Student: The target is a restriction endonuclease from Streptomyces lonarensis: MSPTAFEEACAELLVRDGFLDVRRVGGSGDLAADVLARDGEGRRVVVQCKRYLSPVGSGHLQRFNGTAVPEHGADLAVMVGLSGFTAPARAFAARHGIALVGDEELARWAVGTPLRAVLARPPDGGG

The starting minibinder is: MSLRELIRSIADVARILFRRALQARRSGSSSVSVNVDEAEDKVKKYSDLLLKAENSSSDGSGSDEDRRELRKVYRNLRIFLQLLRAIREA

In silico complex, binder last:
Amino acid sequence: MSPTAFEEACAELLVRDGFLDVRRVGGSGDLAADVLARDGEGRRVVVQCKRYLSPVGSGHLQRFNGTAVPEHGADLAVMVGLSGFTAPARAFAARHGIALVGDEELARWAVGTPLRAVLARPPDGGG
Amino acid sequence: MSLRELIRSIADVARILFRRALQARRSGSSSVSVNVDEAEDKVKKYSDLLLKAENSSSDGSGSDEDRRELRKVYRNLRIFLQLLRAIREA
């Protein structure tokens, strides 16, 4: 069962930032989404949360890419990785327009920086 | 220290505490619970300092802007505590 403090905290951060219709998806993780939301313009935001203690690899990004738009209609696909992402994962995300929130971004997001600002100033994503 | 300066300091320290707790978890350290407990204790101490600074600076009445800002800070600290507990569970 996947409802966790991590997914709940990410959902609450979206609510804090003014996202609308924020909901956690069943706790099952089916179809590679954990939190769904809409921005103030009605765009769909799809979030998957990874609590792995090692960097998230590109295979997880590939699966998320295959579901975020076709299954959930994502206008913004976000993966949150508690321990960050491998270089191949970051490269894949950049090619496919997947926003990444690694450990440094999550620390900023947690203490008040809104998600839009966190994503506007990512770490150097080249590798 | 002004209330606004204290609020900024709290955010900076909270980021450090979060990264320390995460590093302990990532390294497989048996001290994860101690690091999370330390971070929670620091957050509580900062909440107390924030309250004292508010009472000293605002004569206890405060402005509506200050109250709004304080509510945001307390909400952020609550969410931050949830993330610390998530690190413990990971």
């Amino acid at each position: 069962m996947s409802p966790t403090a991590f997914e709940e905290a990410c959902a609450e951060l979206l609510v804090r930032d003014g996202f609308l219709d924020v909901r956690r998806v069943g706790g099952s993780g089916d179809l590679a989404a954990d939190v769904l939301a809409r921005d103030g313009e009605g765009r769909r935001v799809v979030v998957q949360c990874k609590r792995y203690l090692s960097p998230v690899g590109s295979g997880h990004l590939q699966r998320f890419n295959g579901t975020a738009v076709p299954e959930h209609g994502a206008d913004l696909a976000v993966m949150v990785g508690l321990s960050g992402f491998t270089a191949p994962a970051r490269a894949f995300a950049a090619r496919h327009g997947i926003a990444l929130v690694g450990d440094e971004e999550l620390a900023r997001w947690a203490v008040g920086t809104p998600l839009r600002a966190v994503l506007a100033r990512p770490p150097d994503g080249g590798g | 220290m002004s209330l606004r300066e204290l609020i900024r300091s709290i955010a900076d320290v909270a980021r450090i505490l979060f990264r320390r707790a995460l590093q302990a978890r990532r390294s497989g350290s048996s001290s994860v619970s101690v690091n999370v407990d330390e971070a929670e204790d620091k957050v509580k101490k900062y909440s107390d300092l924030l309250l004292k600074a508010e009472n000293s600076s605002s004569d206890g009445s405060g402005s509506d802007e200050d109250r709004r800002e304080l509510r945001k800070v307390y909400r952020n600290l609550r969410i931050f505590l949830q993330l610390l507990r998530a690190i413990r569970e990971a």

All structures and binding effects here are computed estimates that experiments would have to confirm.

Does R19L/L22A make a better or a worse binder?

Tutor: A better one, by prediction, so it becomes the baseline. In the binder's first helix, Arg19 only grazes the target, whereas Leu19 packs against target Asp103, Glu104 and Ala107. Ala22 gives up most of Leu22's contact, but binder Ile87 now meets target Leu82. Leucine's compact nonpolar shape may fit better at 19, though neither swap is tested alone.

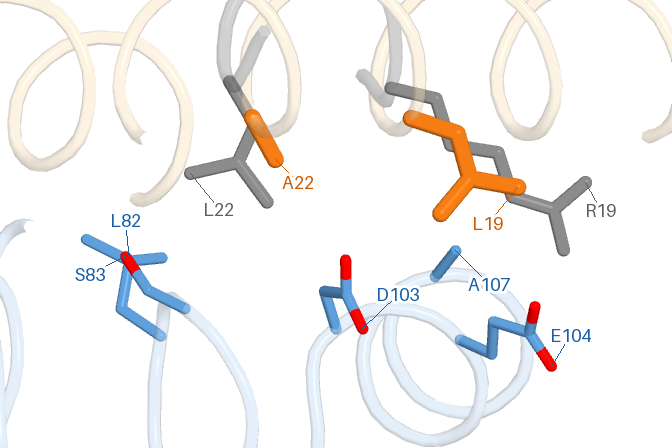
R19L/L22A by target Leu82, Asp103, Glu104 and Ala107, with old side chains gray, new ones orange and target residues blue. Each close-up shows one of several predicted models, with close polar atoms joined by dashes; the text goes by what most predictions agree on, which may be fewer bonds.

Student: Is the N76E/R78K/A90Y mutant better than the baseline?

Tutor: No, it is predicted to be far poorer, with no reliable placement on the target. The swaps replace two polar partners in the binder's third helix: Asn76 hydrogen-bonds to target Arg16, and Arg78 forms a salt bridge with target Glu12.

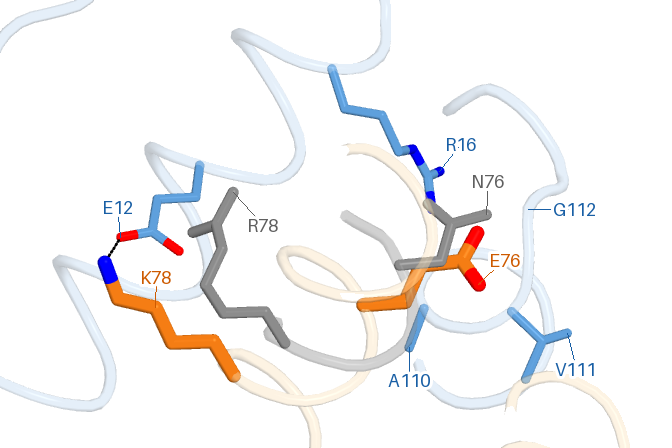
N76E/R78K near target Glu12 and Arg16.

Student: How does A11G/I79M/A90P affect the bound state?

Tutor: Its modelled stability is about the same. Met79 keeps isoleucine's packing on target Glu12 and Leu13 and reaches Arg16, while Pro90's backbone hydrogen-bonds to target Arg51. Binder Asn76 and Arg78 lose their polar links, so gains and losses may cancel.

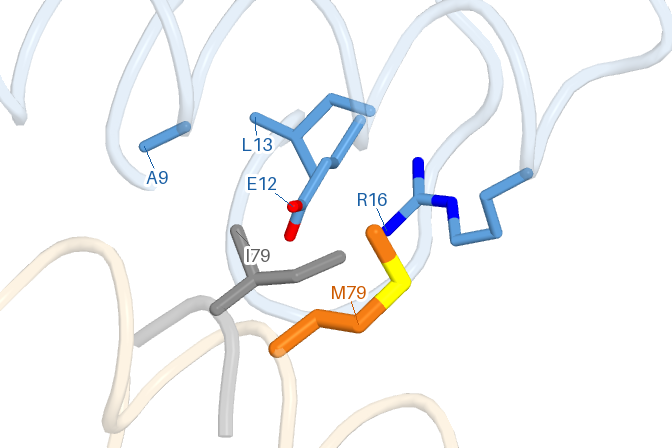
I79M beside target Glu12, Leu13 and Arg16.

Student: Would R78N/I79M/F80Y loosen the binder's hold?

Tutor: Yes, the predicted hold is far looser, and the binding geometry is uncertain. Asn78 lacks the charge to pair with target Glu12, and Tyr80 adds a hydroxyl to a ring resting on target Val111. Either might matter.

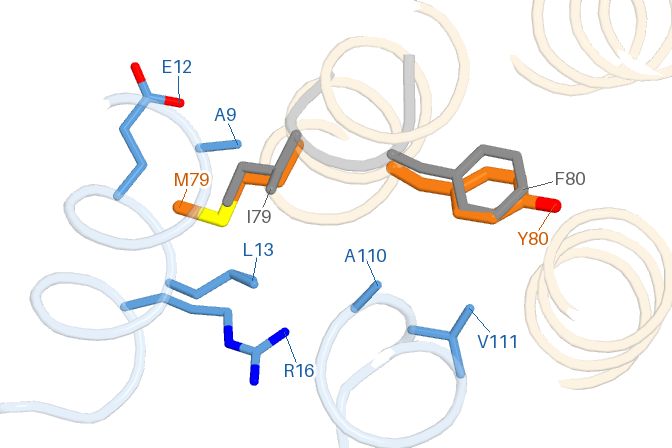
I79M/F80Y near target Glu12, Leu13 and Val111.

Student: Characterise the effect of F80Y/Q82S/I87V on binding.

Tutor: Strongly unfavourable in the prediction, with no dependable pose. Binder Gln82 has little contact to lose, but shortening Ile87 could weaken its packing on target Leu82.

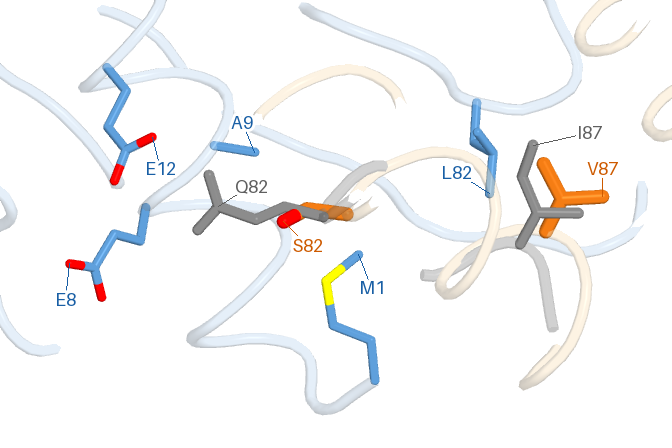
Q82S/I87V near target Glu12 and Leu82.

Student: Say we introduce R20K/I79L. Gain, loss or no real change?

Tutor: No real change is predicted. Neither residue at binder position 20 steadily touches the target. Leu79, as nonpolar as isoleucine, preserves the packing on target Glu12 and Leu13 and adds Arg16.

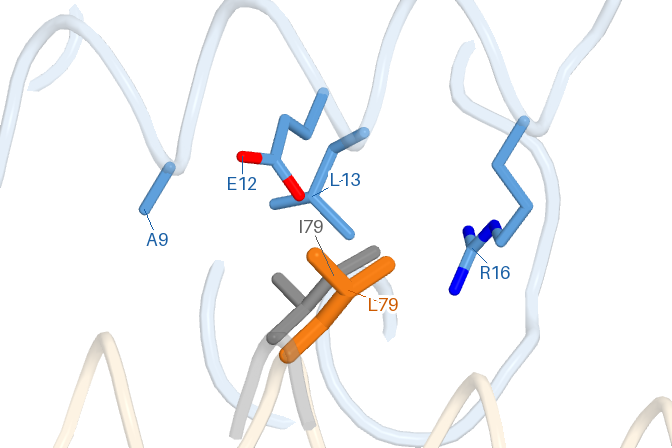
I79L beside target Glu12, Leu13 and Arg16.

Student: Is the binder better or worse with R75V/F80Y/Q82F?

Tutor: Far worse, as modelled. Phe82 gains packing on target Glu8, Ala9 and Glu12, but short Val75 scarcely reaches target Arg16. In the first helix, binder Phe18 leaves target Leu106 and Ala107 for Val111, which suggests a less favourable seating.

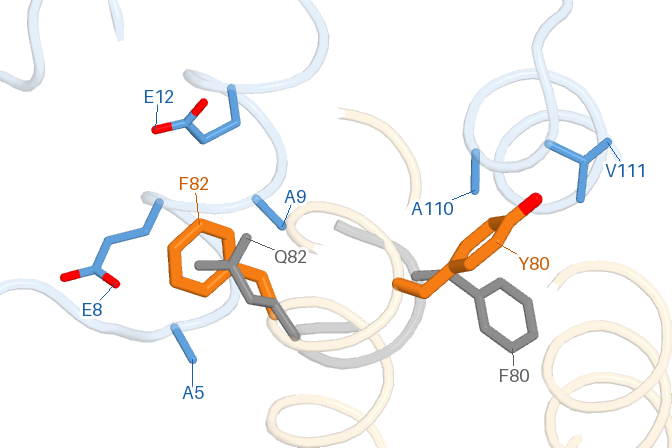
F80Y/Q82F near target Ala9, Glu12 and Val111.

Student: Does the R15E/A90L mutant beat the baseline?

Tutor: No, they are predicted to be on par. Glu15 lies against target Ala107 and Val111 as arginine does, adding Arg108, so its carbon stem may matter more than its charge. Leu90 packs on target Arg51, Leu53 and Leu82 without a net benefit.

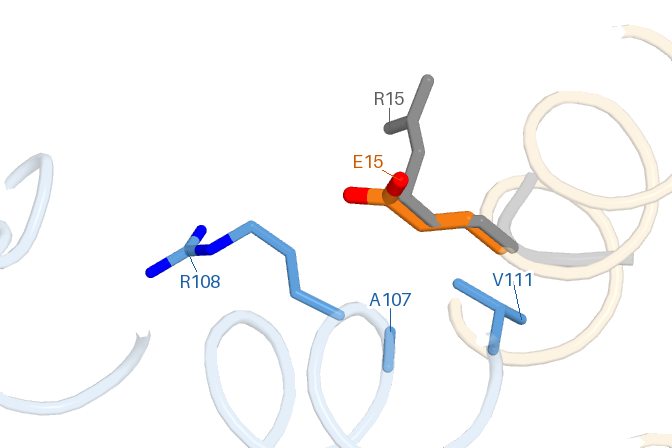
R15E beside target Ala107, Arg108 and Val111.

Student: What does R15G/R75L/A86R do to the bound state?

Tutor: It is heavily destabilised in the model, leaving no trustworthy arrangement. Gly15 has no side chain to lay on target Ala107 and Val111, and arginine may be too bulky where little Ala86 meets target Phe6.

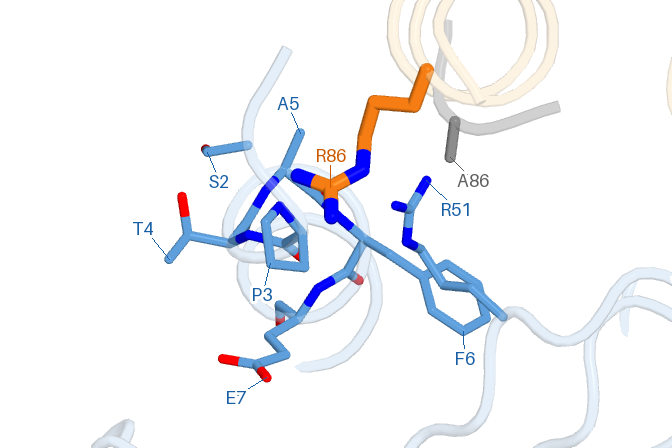
A86R, overlaid on the baseline's pose, near target Phe6 and Arg51.

Student: Would you expect R15E/I79V/I87V to loosen the hold?

Tutor: Yes, greatly, and the predicted position is unreliable. Glu15 is tolerated earlier, so suspicion falls on the valines, which shorten side chains packed against target Leu13 and Leu82.

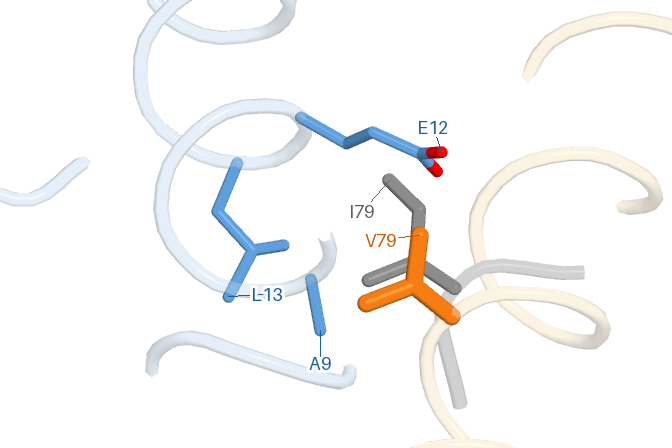
I79V beside target Ala9, Glu12 and Leu13.

Student: How would you characterise A11G/N76D/R78E?

Tutor: Unfavourable: predicted binding suffers. Asp76 makes a salt bridge with target Arg16 but loses asparagine's packing on Val111. Glu78 cannot pair with the like-charged target Glu12, and binder Leu19 slips off target Asp103. The new bridge apparently cannot compensate.

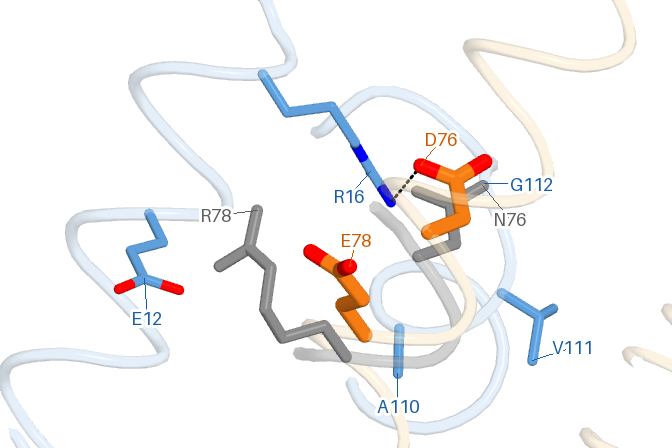
N76D/R78E near target Glu12, Arg16 and Val111.

Student: Gain, loss or no change for A14P/N76F/E89R?

Tutor: A large predicted loss, without a credible docking. Proline probably disrupts the binder's first helix, and phenylalanine cannot supply Asn76's hydrogen bond to target Arg16.

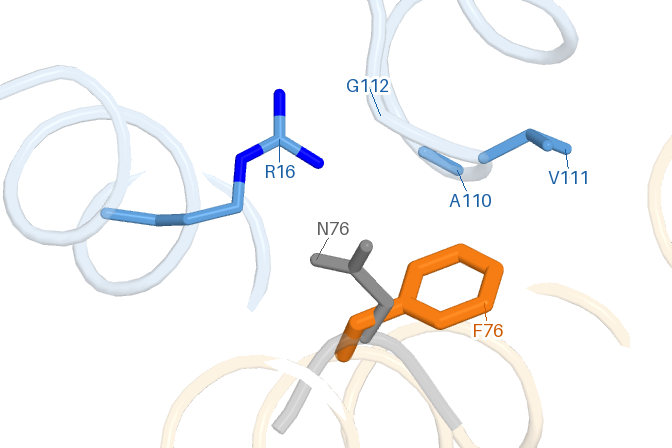
N76F near target Arg16 and Val111.

Student: Does K72Y/N76T/Q82K make the binder better or worse?

Tutor: Far better, by prediction, and this mutant is the new baseline. Lys72 has no steady contact, whereas Tyr72 packs on target Arg16 and Gly112, hydrogen-bonding to the former and to the latter's backbone. Thr76 retains asparagine's bond to Arg16 and its contact with target Val111. Lys82 turns a glancing contact into a salt bridge with target Glu12. The credit may be shared.

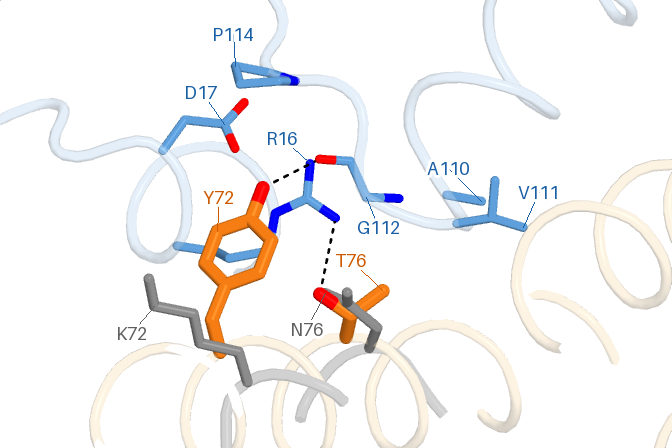
K72Y/N76T near target Arg16, Val111 and Gly112.

Student: Is F80E/L83I/E89F an improvement on that baseline?

Tutor: No, it is modelled as far poorer, with no convincing fit. Glu80 brings a charge where phenylalanine covers nonpolar target Ala110 and Val111. Isoleucine's earlier branching may also fit badly where Leu83 meets target Phe6, Ala9 and Ala110.

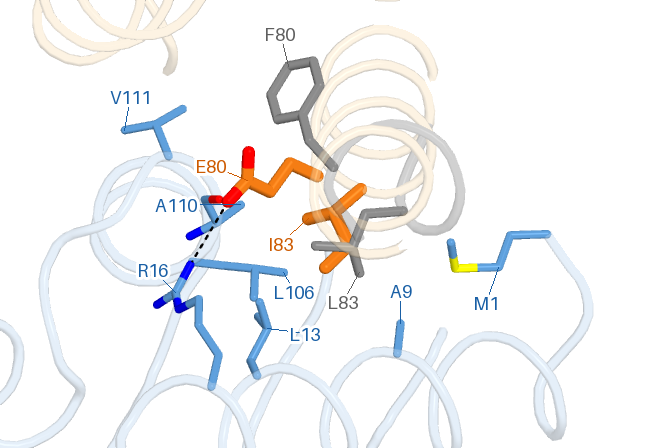
F80E/L83I near target Ala9, Ala110 and Val111.

Student: How does the bound state respond to Y72F/R75K/L83P?

Tutor: It is predicted to be severely destabilised, its geometry in doubt. Phe72 lacks tyrosine's hydrogen-bonding hydroxyl, but Pro83 could suffice to explain this, replacing a well-packed leucine and probably distorting the third helix.

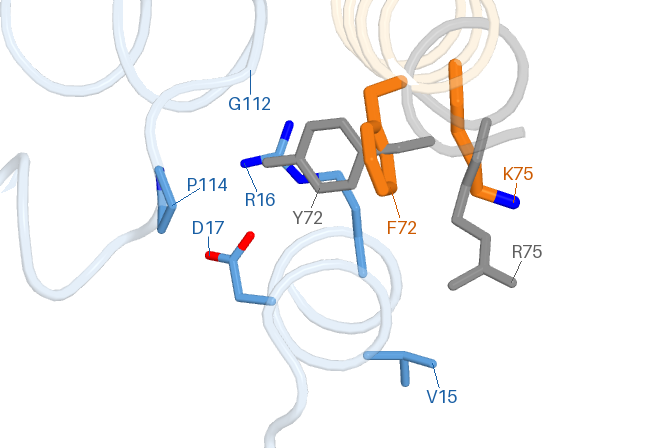
Y72F/R75K, overlaid on the baseline's pose, near target Arg16 and Gly112.

Student: Would R15E/R25Q/R75Q loosen the hold?

Tutor: Yes, the computed hold loosens. Binder Arg25 hydrogen-bonds to the backbone of target Arg51 and Tyr52, and the shorter glutamine loses both bonds, plausibly explaining the drop. Glu15 and Gln75 keep much of the old packing.

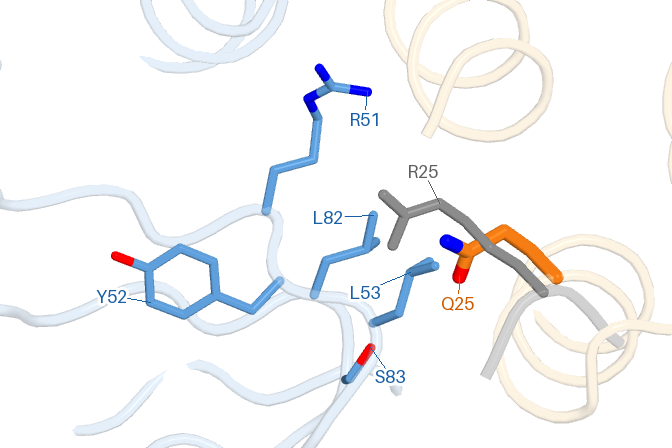
R25Q near target Arg51, Tyr52 and Leu53.

Student: What is the effect of A14L/F80Y/A90L?

Tutor: Favourable: predicted binding improves, making this the baseline. Leu90, at the binder's tip, packs on target Arg51, which alanine only brushes. Tyr80 still covers target Ala110 and Val111, binder Phe18 gains target Ala110, and Leu14 remains peripheral. Tyr80 also appears in three much poorer mutants, so its effect seems to depend on the accompanying residues.

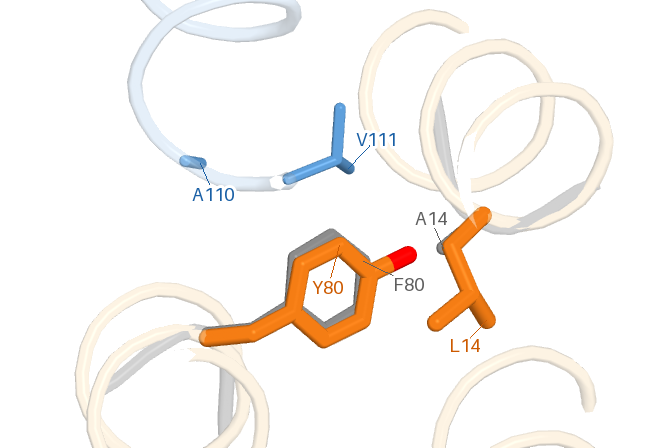
A14L/F80Y beside target Ala110 and Val111.

Student: Say we make Y72R/I79L/E89A. Gain, loss or neither?

Tutor: A predicted loss. Arg72 forms a salt bridge with target Asp17, but forfeits tyrosine's hydrogen bonds and sits near the like-charged target Arg16. Leu79 also loses contact with target Ala9.

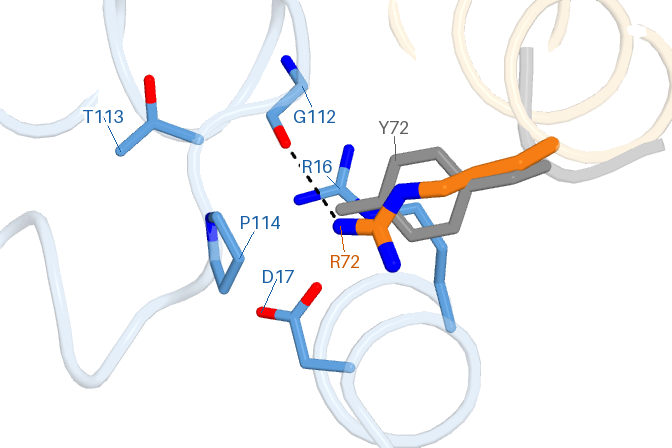
Y72R near target Arg16, Asp17 and Gly112.

Student: Better or worse with D66T/Y72R/R75L?

Tutor: Neither; it stays comparable in the prediction. Leu75 packs on target Arg16 as arginine does, while Thr66 and Arg72 make no lasting contact. The contacts don't explain why losing Tyr72 costs so little, so Y72R alone cannot be blamed for the previous drop.

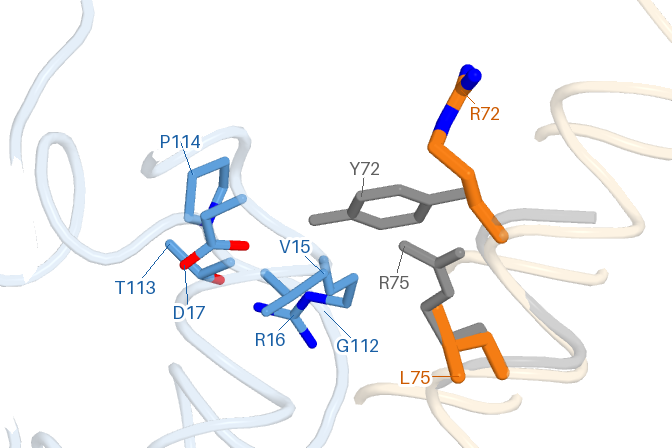
Y72R/R75L near target Arg16, Asp17 and Gly112.

Student: Which design comes out best overall?

Tutor: The one combining R19L/L22A, K72Y/N76T/Q82K and A14L/F80Y/A90L, predicted to bind far better than the start, with a confidently modelled interface.

Its sequence is: MSLRELIRSIADVLRILFLRAAQARRSGSSSVSVNVDEAEDKVKKYSDLLLKAENSSSDGSGSDEDRRELRYVYRTLRIYLKLLRAIREL

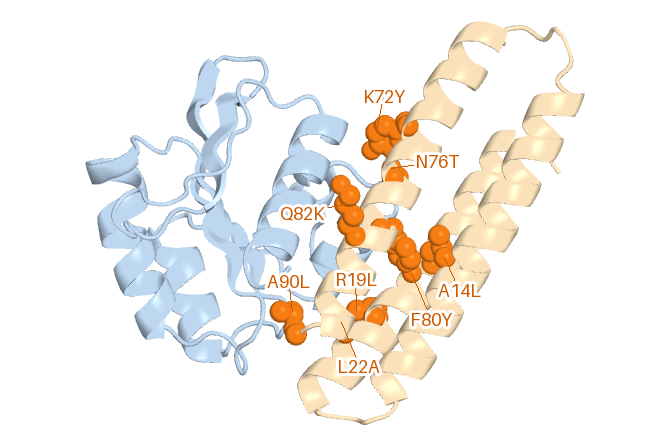
The final complex, target pale blue and binder pale orange, with side chains that differ from the start as orange spheres.

Student: So what does this target want from a binder?

Tutor: The predictions favour nonpolar packing edged with polar partners. Binder Phe18, Leu19 and an aromatic ring at 80 cover the target's Asp103 to Val111 helix. Isoleucine, leucine or methionine at 79, Leu83 and small Ala86 cover target Phe6, Ala9 and Leu13, while Ile87 meets target Leu82.

Around that core, they favour a neutral hydrogen-bonding residue at 76 for target Arg16, supported by Tyr72, though the tyrosine is not indispensable. They also favour positive charge facing target Glu12, as from Lys82, with Arg25 reaching the target's backbone and Arg26 pairing with target Asp103.

Since the swaps come in groups, the warnings are inferences: avoid proline within the helices, charge at 80, acid at 78, bulk at 86, and trimming 79 or 87 to valine.